Side-chain replacements in a minibinder against a Gordonia DUF218 domain-containing protein

An arginine stood out as the only charged residue in a largely aromatic and aliphatic site on the target, a DUF218 domain-containing protein from Gordonia. The starting design was a 68-residue minibinder with three helices. All structures and outcomes described here were predicted by computation, and none was checked in the laboratory.

Target sequence: MVVVGAGVASPANADTGSTGSLGGGSSDLLTPNSQFLWQNPLGHYIVILGAKMGTFGQTPDVLARRLDVGAGLARSHPVNRVIVSGGNTWWLPVPEAQFMNIGLMRRGVPFWQMVNEAGSTSTVQNATNTVRMLKAMGASGAIIVTNGFHMPRAMNDFRAAAAKQHARLDLRTAYA

Starting binder sequence: MKEKDRKEIKRLFKKHGIPEKIAKSAALAADGNASMEEKLKANQEILDGFDKLEKDLAALAEEEKREQ

Predicted structure:
Amino acid sequence: MVVVGAGVASPANADTGSTGSLGGGSSDLLTPNSQFLWQNPLGHYIVILGAKMGTFGQTPDVLARRLDVGAGLARSHPVNRVIVSGGNTWWLPVPEAQFMNIGLMRRGVPFWQMVNEAGSTSTVQNATNTVRMLKAMGASGAIIVTNGFHMPRAMNDFRAAAAKQHARLDLRTAYA
Amino acid sequence: MKEKDRKEIKRLFKKHGIPEKIAKSAALAADGNASMEEKLKANQEILDGFDKLEKDLAALAEEEKREQ
Repeated sequence: MVVVGAGVASPANADTGSTGSLGGGSSDLLTPNSQFLWQNPLGHYIVILGAKMGTFGQTPDVLARRLDVGAGLARSHPVNRVIVSGGNTWWLPVPEAQFMNIGLMRRGVPFWQMVNEAGSTSTVQNATNTVRMLKAMGASGAIIVTNGFHMPRAMNDFRAAAAKQHARLDLRTAYA
Repeated sequence: MKEKDRKEIKRLFKKHGIPEKIAKSAALAADGNASMEEKLKANQEILDGFDKLEKDLAALAEEEKREQ
């Protein structure tokens, strides 16, 4: 039992997913989300939900936090793929997903670990299209990365899409 | 948003070759014969291009503030 400074390593850290704030790599490895990804590296995905970009392509704070959390999971689990699910900001010449790709690359996640969902124009379409992708790729589960105030709506949309599409997905949460 | 700013943003993306660099990296990621060295180089080219783009976008954003 390791007690100094960090207390006892505990399974109770299960659903936070906020791994970027800690210097201890072993505590990240003990979280239920980390164990979930290890259980099925090819079938369990990390899904990061986008947010509206700033006028000149700035990354808003809410999206930066989602990218921090998602990148922390992705860096520790290089076989598990990351789906970035963003919409379109009409005045930008590229989808929001590409800004998210860059943000993850700067956080140490290589481009080839990412899969883009970029054809959506609404949060319902984001969930529908992402579940369709997960099903087509043979996925059995995913961790949804978003902020606490958006998580209930996101999970409702993803569970509804999974039910409609008859996709049997174990859906977990990582709060940014 | 002003139309001149929108046009300038489009020009800056083209100036730094962002769509082309992303397309190259995506093609290499799908290529079963591409080496890890090729993939890493393409990845770095994207990062380098975006670093330059973001400096230009920041300058544009600062210029817009002064005009307000």

The target's arginine, Arg106, lay in a helical region with Phe99, Ile102, Met105, Phe111 and Trp112. Target loops supplied Thr55, Phe56, Gln58 and the stretch from Trp90 to Val94. At each step, binder residues were replaced in the best design so far, termed the parent, and the variant was compared with that parent.

Step 1. I9L altered a helix 1 isoleucine that rested against target Phe56. Predicted binding was essentially unchanged, and the parent was kept. Leu9 met the same ring, suggesting that either branched hydrophobic side chain could serve here.

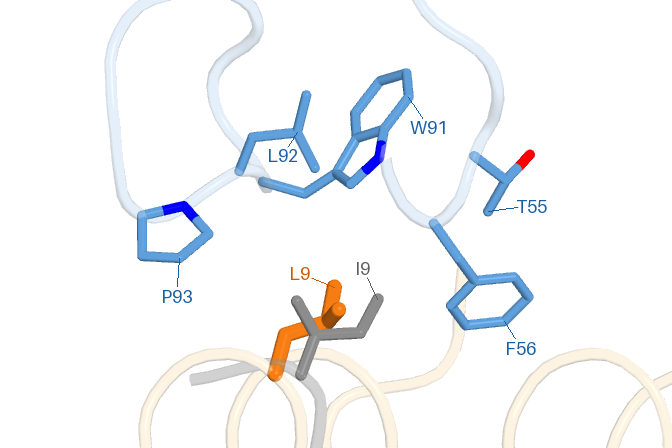
I9L beside target Thr55, Phe56, Trp91, Leu92 and Pro93, with the old side chain gray, the new one orange and target residues blue. In every panel, a dashed line is a polar contact in that particular model; some don't hold up in repeat predictions, and the text doesn't count them.

Step 2. F13M+F50K replaced Phe13 in helix 1, which contacted target Pro93, Val94 and Phe99, and Phe50 in helix 3, which contacted Phe99 and Ile102. The predicted loss was large, and the pair was discarded. The variant could not be placed reliably on the target. Removing aromatic bulk and bringing a charge into a nonpolar patch were both plausible causes, but their effects could not be separated.

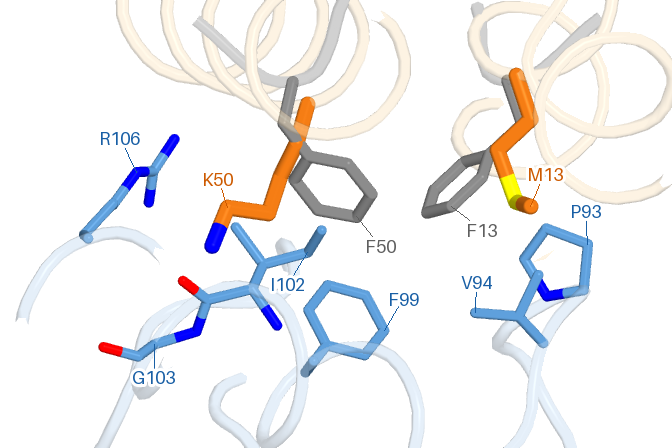
F13M+F50K overlaid on the parent's pose, near target Pro93, Val94, Phe99 and Ile102.

Step 3. A29L+K39L changed Ala29 in helix 2, which only grazed target Trp112, and Lys39 in helix 3, which lay against it. The variant was predicted to bind more tightly and became the parent. Both leucines contacted Phe111 and Trp112, while binder Ala42 reached Phe111 and binder Leu47 reached Arg106. Fuller nonpolar coverage of the adjacent rings probably helped, although neither replacement could be credited alone.

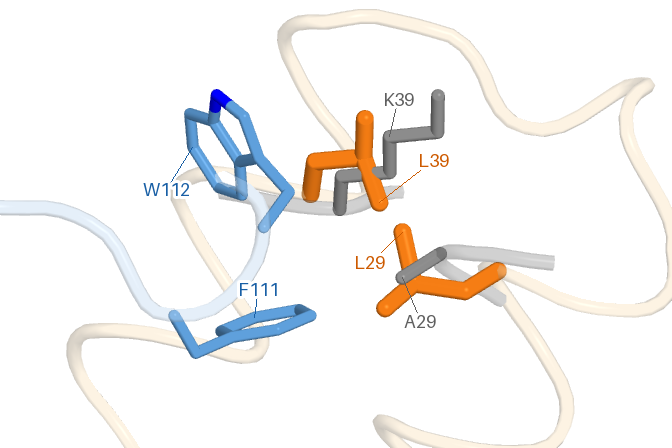
A29L+K39L with target Phe111 and Trp112.

Step 4. E54S exchanged a helix 3 glutamate that formed a salt bridge with target Arg106. It was predicted to destabilize the complex greatly and was dropped. Ser54 still hydrogen-bonded to the arginine, which implied that a short, neutral partner was a poor substitute for a carboxylate.

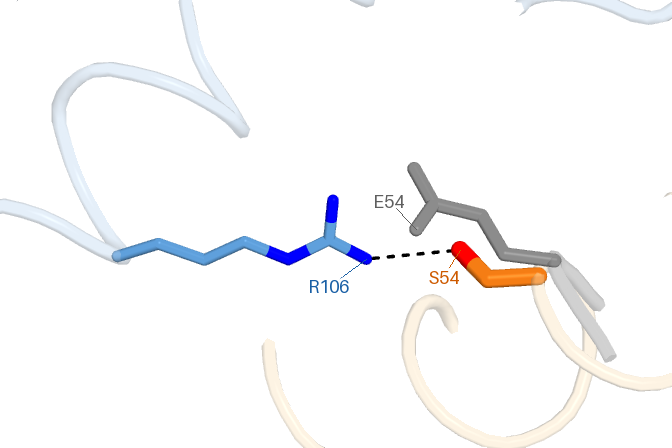
E54S with target Arg106.

Step 5. D51G replaced the other helix 3 residue salt-bridged to target Arg106. Much weaker binding was predicted, so Asp51 stayed. Gly51 hardly reached the arginine. Loss of the charge pair was the likely cause, perhaps compounded by glycine's tendency to loosen helices.

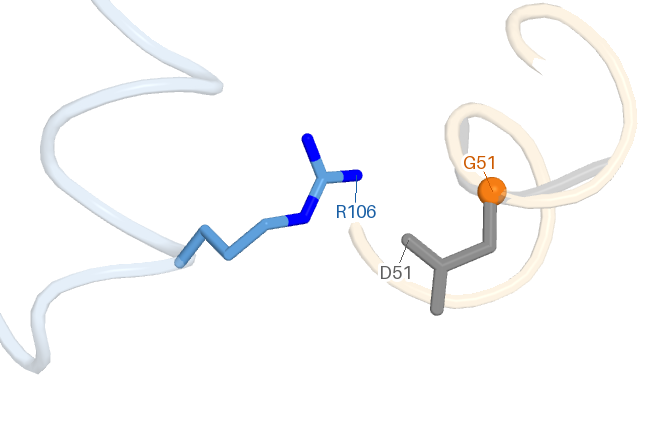
D51G with target Arg106, the parent overlaid on the variant's pose.

Step 6. I9S changed binder Ile9, which in this parent touched target Pro93 as well as Phe56. The result was a predicted loss, and isoleucine was retained. Ser9 made only glancing contact with Phe56. Together with the tolerance of leucine, this suggested that the position needed nonpolar bulk.

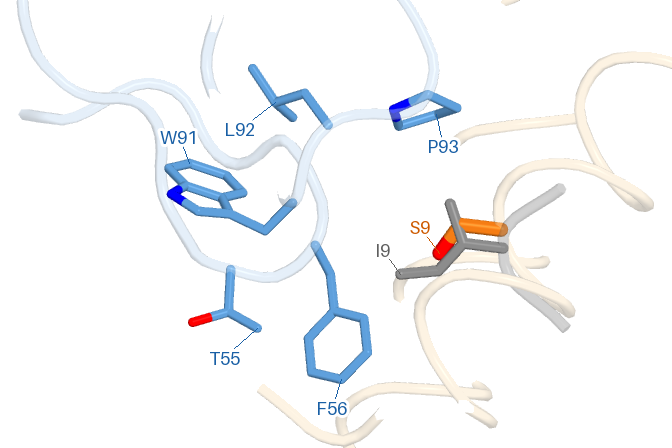
I9S among target Thr55, Phe56, Trp91, Leu92 and Pro93.

Step 7. L39V shortened the helix 3 leucine that lay across target Phe111 and Trp112. The variant was predicted to bind more weakly and was set aside. Val39 had no consistent target contact, and binder Ser25 and Ala42 also lost Phe111. Valine was probably too short to reach the rings.

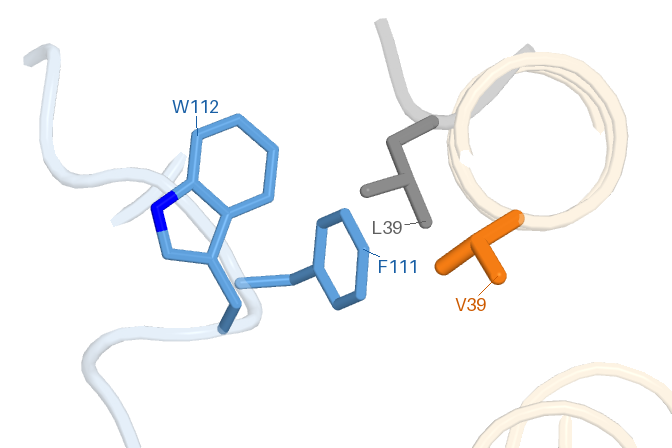
L39V with target Phe111 and Trp112.

Step 8. S25M lengthened a helix 2 residue that sat against target Phe111. The replacement was predicted to destabilize the complex and was not kept. Met25 touched both Phe111 and Trp112, but binder Leu39 and Ala42 lost Phe111, and binder Arg6 lost Trp90. The larger side chain may have gained its contact by disturbing packing elsewhere.

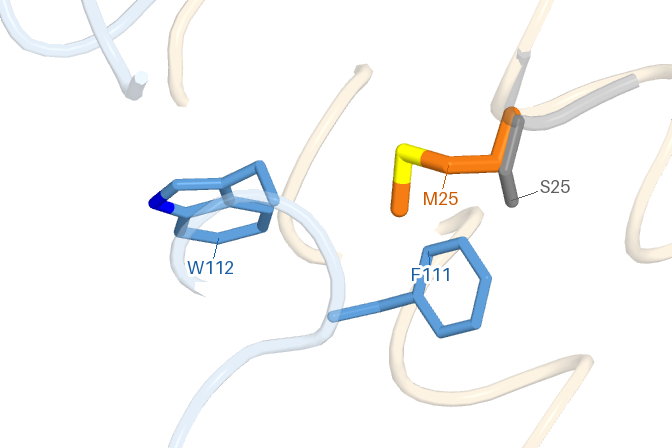
S25M with target Phe111 and Trp112, the parent overlaid on the variant's pose.

Step 9. K10H replaced a helix 1 lysine that just brushed target Pro93. A predicted gain followed, and this variant became the parent. His10 packed against Pro93 and hydrogen-bonded to the backbone of target Trp91, while binder Met1 gained contact with Trp90. The imidazole seemed to suit this loop by offering both a flat face and a polar edge.

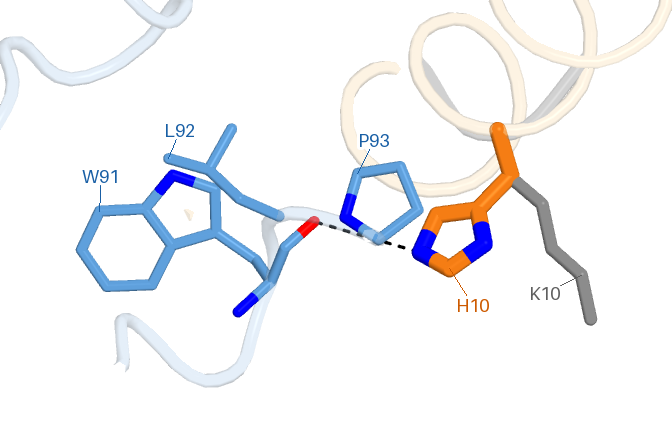
K10H beside target Trp91, Leu92 and Pro93.

Step 10. E54K reversed the charge of binder Glu54, a salt-bridge partner of target Arg106. The variant was predicted to bind far more weakly and was rejected. No dependable binding arrangement emerged. Repulsion between lysine and arginine was plausible, and, as with serine, the attracting carboxylate was gone.

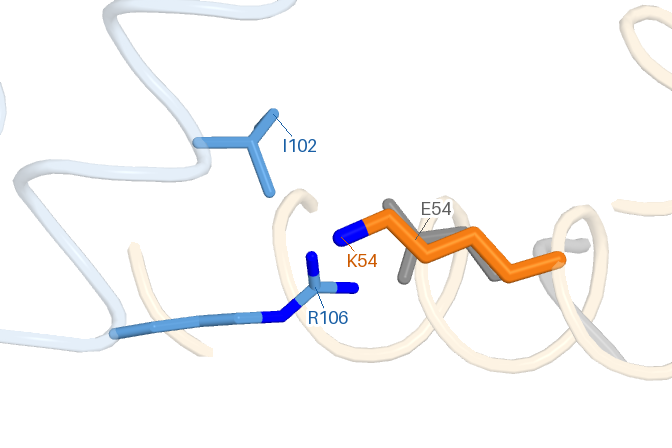
E54K overlaid on the parent's pose, near target Ile102 and Arg106.

Step 11. A61V enlarged a helix 3 alanine that faced target Phe56. Strong destabilization was predicted, leaving the parent in place. Val61 still met Phe56, but binder His10 lost its hydrogen bond to Trp91, and binder Met1 and Ile9 lost Trp90 and Pro93, respectively. Extra bulk at a close-fitting spot may have shifted helix 1 against the target loop.

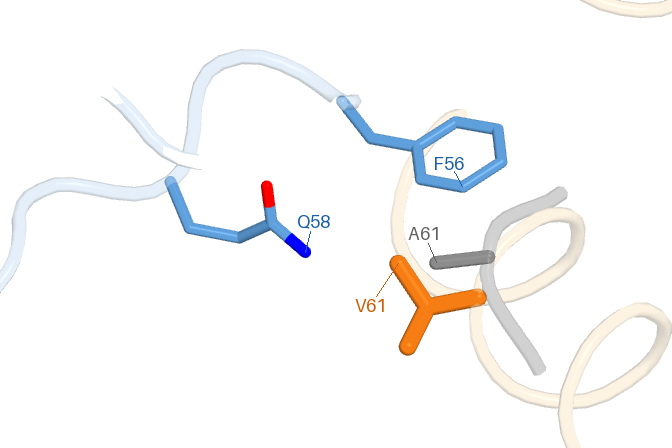
A61V with target Phe56 and Gln58.

Step 12. L57S replaced a helix 3 leucine in marginal contact with target Phe56. It brought a large predicted loss and was discarded. Ser57 made no lasting target contact, a change too small to explain the result. Leucine may instead have supported the binder's own fold.

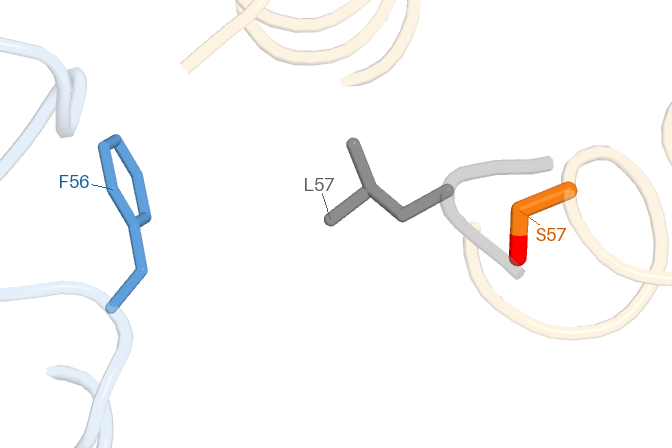
L57S with target Phe56.

Step 13. H10V exchanged the binder histidine that engaged target Pro93 and the Trp91 backbone. Binding was predicted to be much weaker, and His10 remained. Val10 kept the proline contact, but its side chain could not hydrogen-bond, and binder Arg6 lost both Trp90 and Trp91. The histidine's hydrogen bond had probably helped to align helix 1 with this loop.

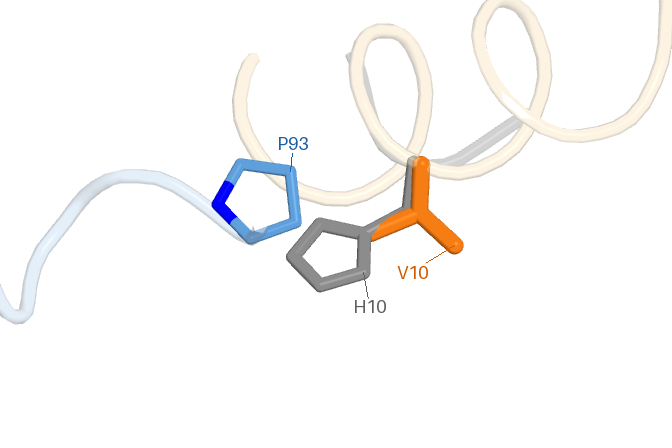
H10V with target Pro93, the parent overlaid on the variant's pose.

Step 14. R6P+F50Q changed Arg6 in helix 1, which lay along target Trp90 and Trp91, and Phe50 in helix 3, then touching Ile102. The pair was predicted to destabilize the complex severely and was dropped. The binder's placement was too uncertain to assign contacts. Proline could have distorted helix 1, and glutamine could have weakened nonpolar packing, but their shares were unresolved.

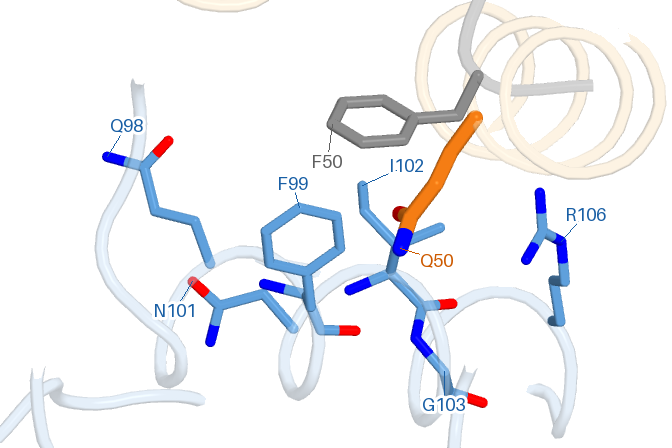
F50Q overlaid on the parent's pose, near target Phe99, Ile102 and Arg106.

Step 15. F50I altered only binder Phe50, the neighbor of target Ile102. The predicted loss was large, and phenylalanine was retained. The variant had no well-defined position on the target. Because isoleucine is also hydrophobic, the ring's size and shape appeared to matter, consistent with the paired replacements that put lysine or glutamine here.

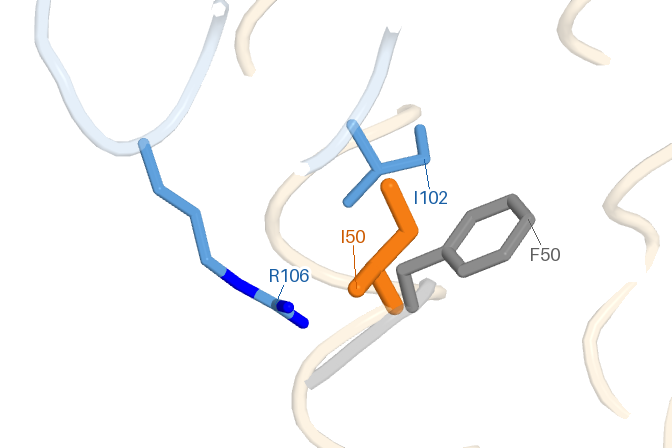
F50I overlaid on the parent's pose, near target Ile102 and Arg106.

Step 16. N43Q extended a helix 3 asparagine that contacted target Phe111 and Trp112 and hydrogen-bonded to the Phe111 backbone. The replacement was predicted to stabilize the complex and was carried forward. Gln43 preserved those interactions and also reached target Met105. Binder Ile46 gained Ile102, although binder Ile9 lost Pro93 and binder Leu47 lost Arg106. The added methylene probably improved packing while leaving the amide able to hydrogen-bond.

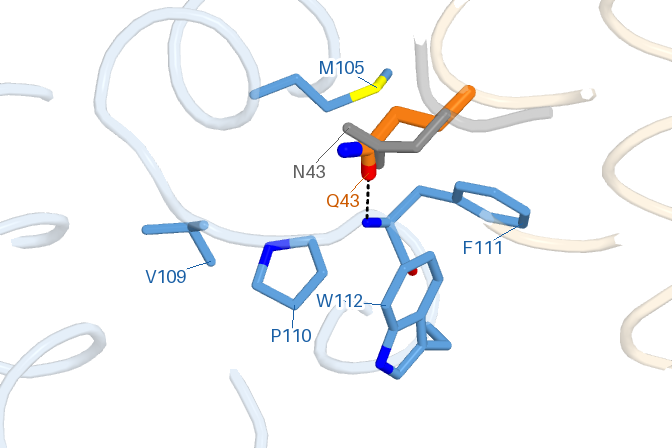
N43Q among target Met105, Val109, Pro110, Phe111 and Trp112.

Step 17. L40R placed a charge where a helix 3 leucine rested on target Trp112. Predicted binding stayed about the same, so the parent was kept. Arg40 scarcely met the indole, and binder Ile46 lost Ile102 and Met105. These contacts were apparently dispensable or offset in a way the structure did not reveal.

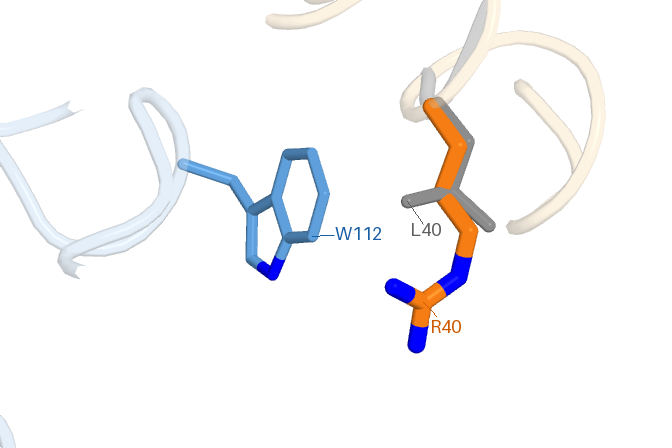
L40R with target Trp112.

The best design overall came from step 16 and carried K10H+A29L+K39L+N43Q. It was predicted to bind far more tightly than the starting design, and its interface was modelled with confidence.

Final binder sequence: MKEKDRKEIHRLFKKHGIPEKIAKSAALLADGNASMEELLKAQQEILDGFDKLEKDLAALAEEEKREQ

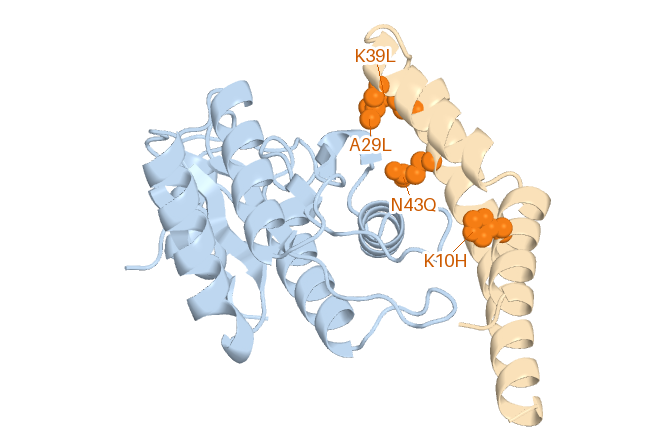
The final complex, with the target pale blue, the binder pale orange and the side chains of K10H+A29L+K39L+N43Q as orange spheres.

Taken together, the predictions favored a binder that covered the target's aromatic surfaces and met Arg106 with carboxylates at both positions 51 and 54. Nearby, they favored phenylalanine at binder position 50, against target Phe99 and Ile102. Binder Phe13 shared that patch but was never replaced alone. At target Phe111 and Trp112, the preferred binder combination was leucine at 29 and 39, a small residue at 25, and glutamine at 43 to combine packing with a backbone hydrogen bond. Along the target loops, it was histidine at 10, isoleucine or leucine at 9, leucine at 57 and alanine at 61, while position 40, beside Trp112, accepted leucine or arginine. The predictions argued against removing either acidic charge, giving up the rings at 10 or 50, shortening the hydrophobic side chains at 9, 39 or 57, or adding bulk at 25 or 61.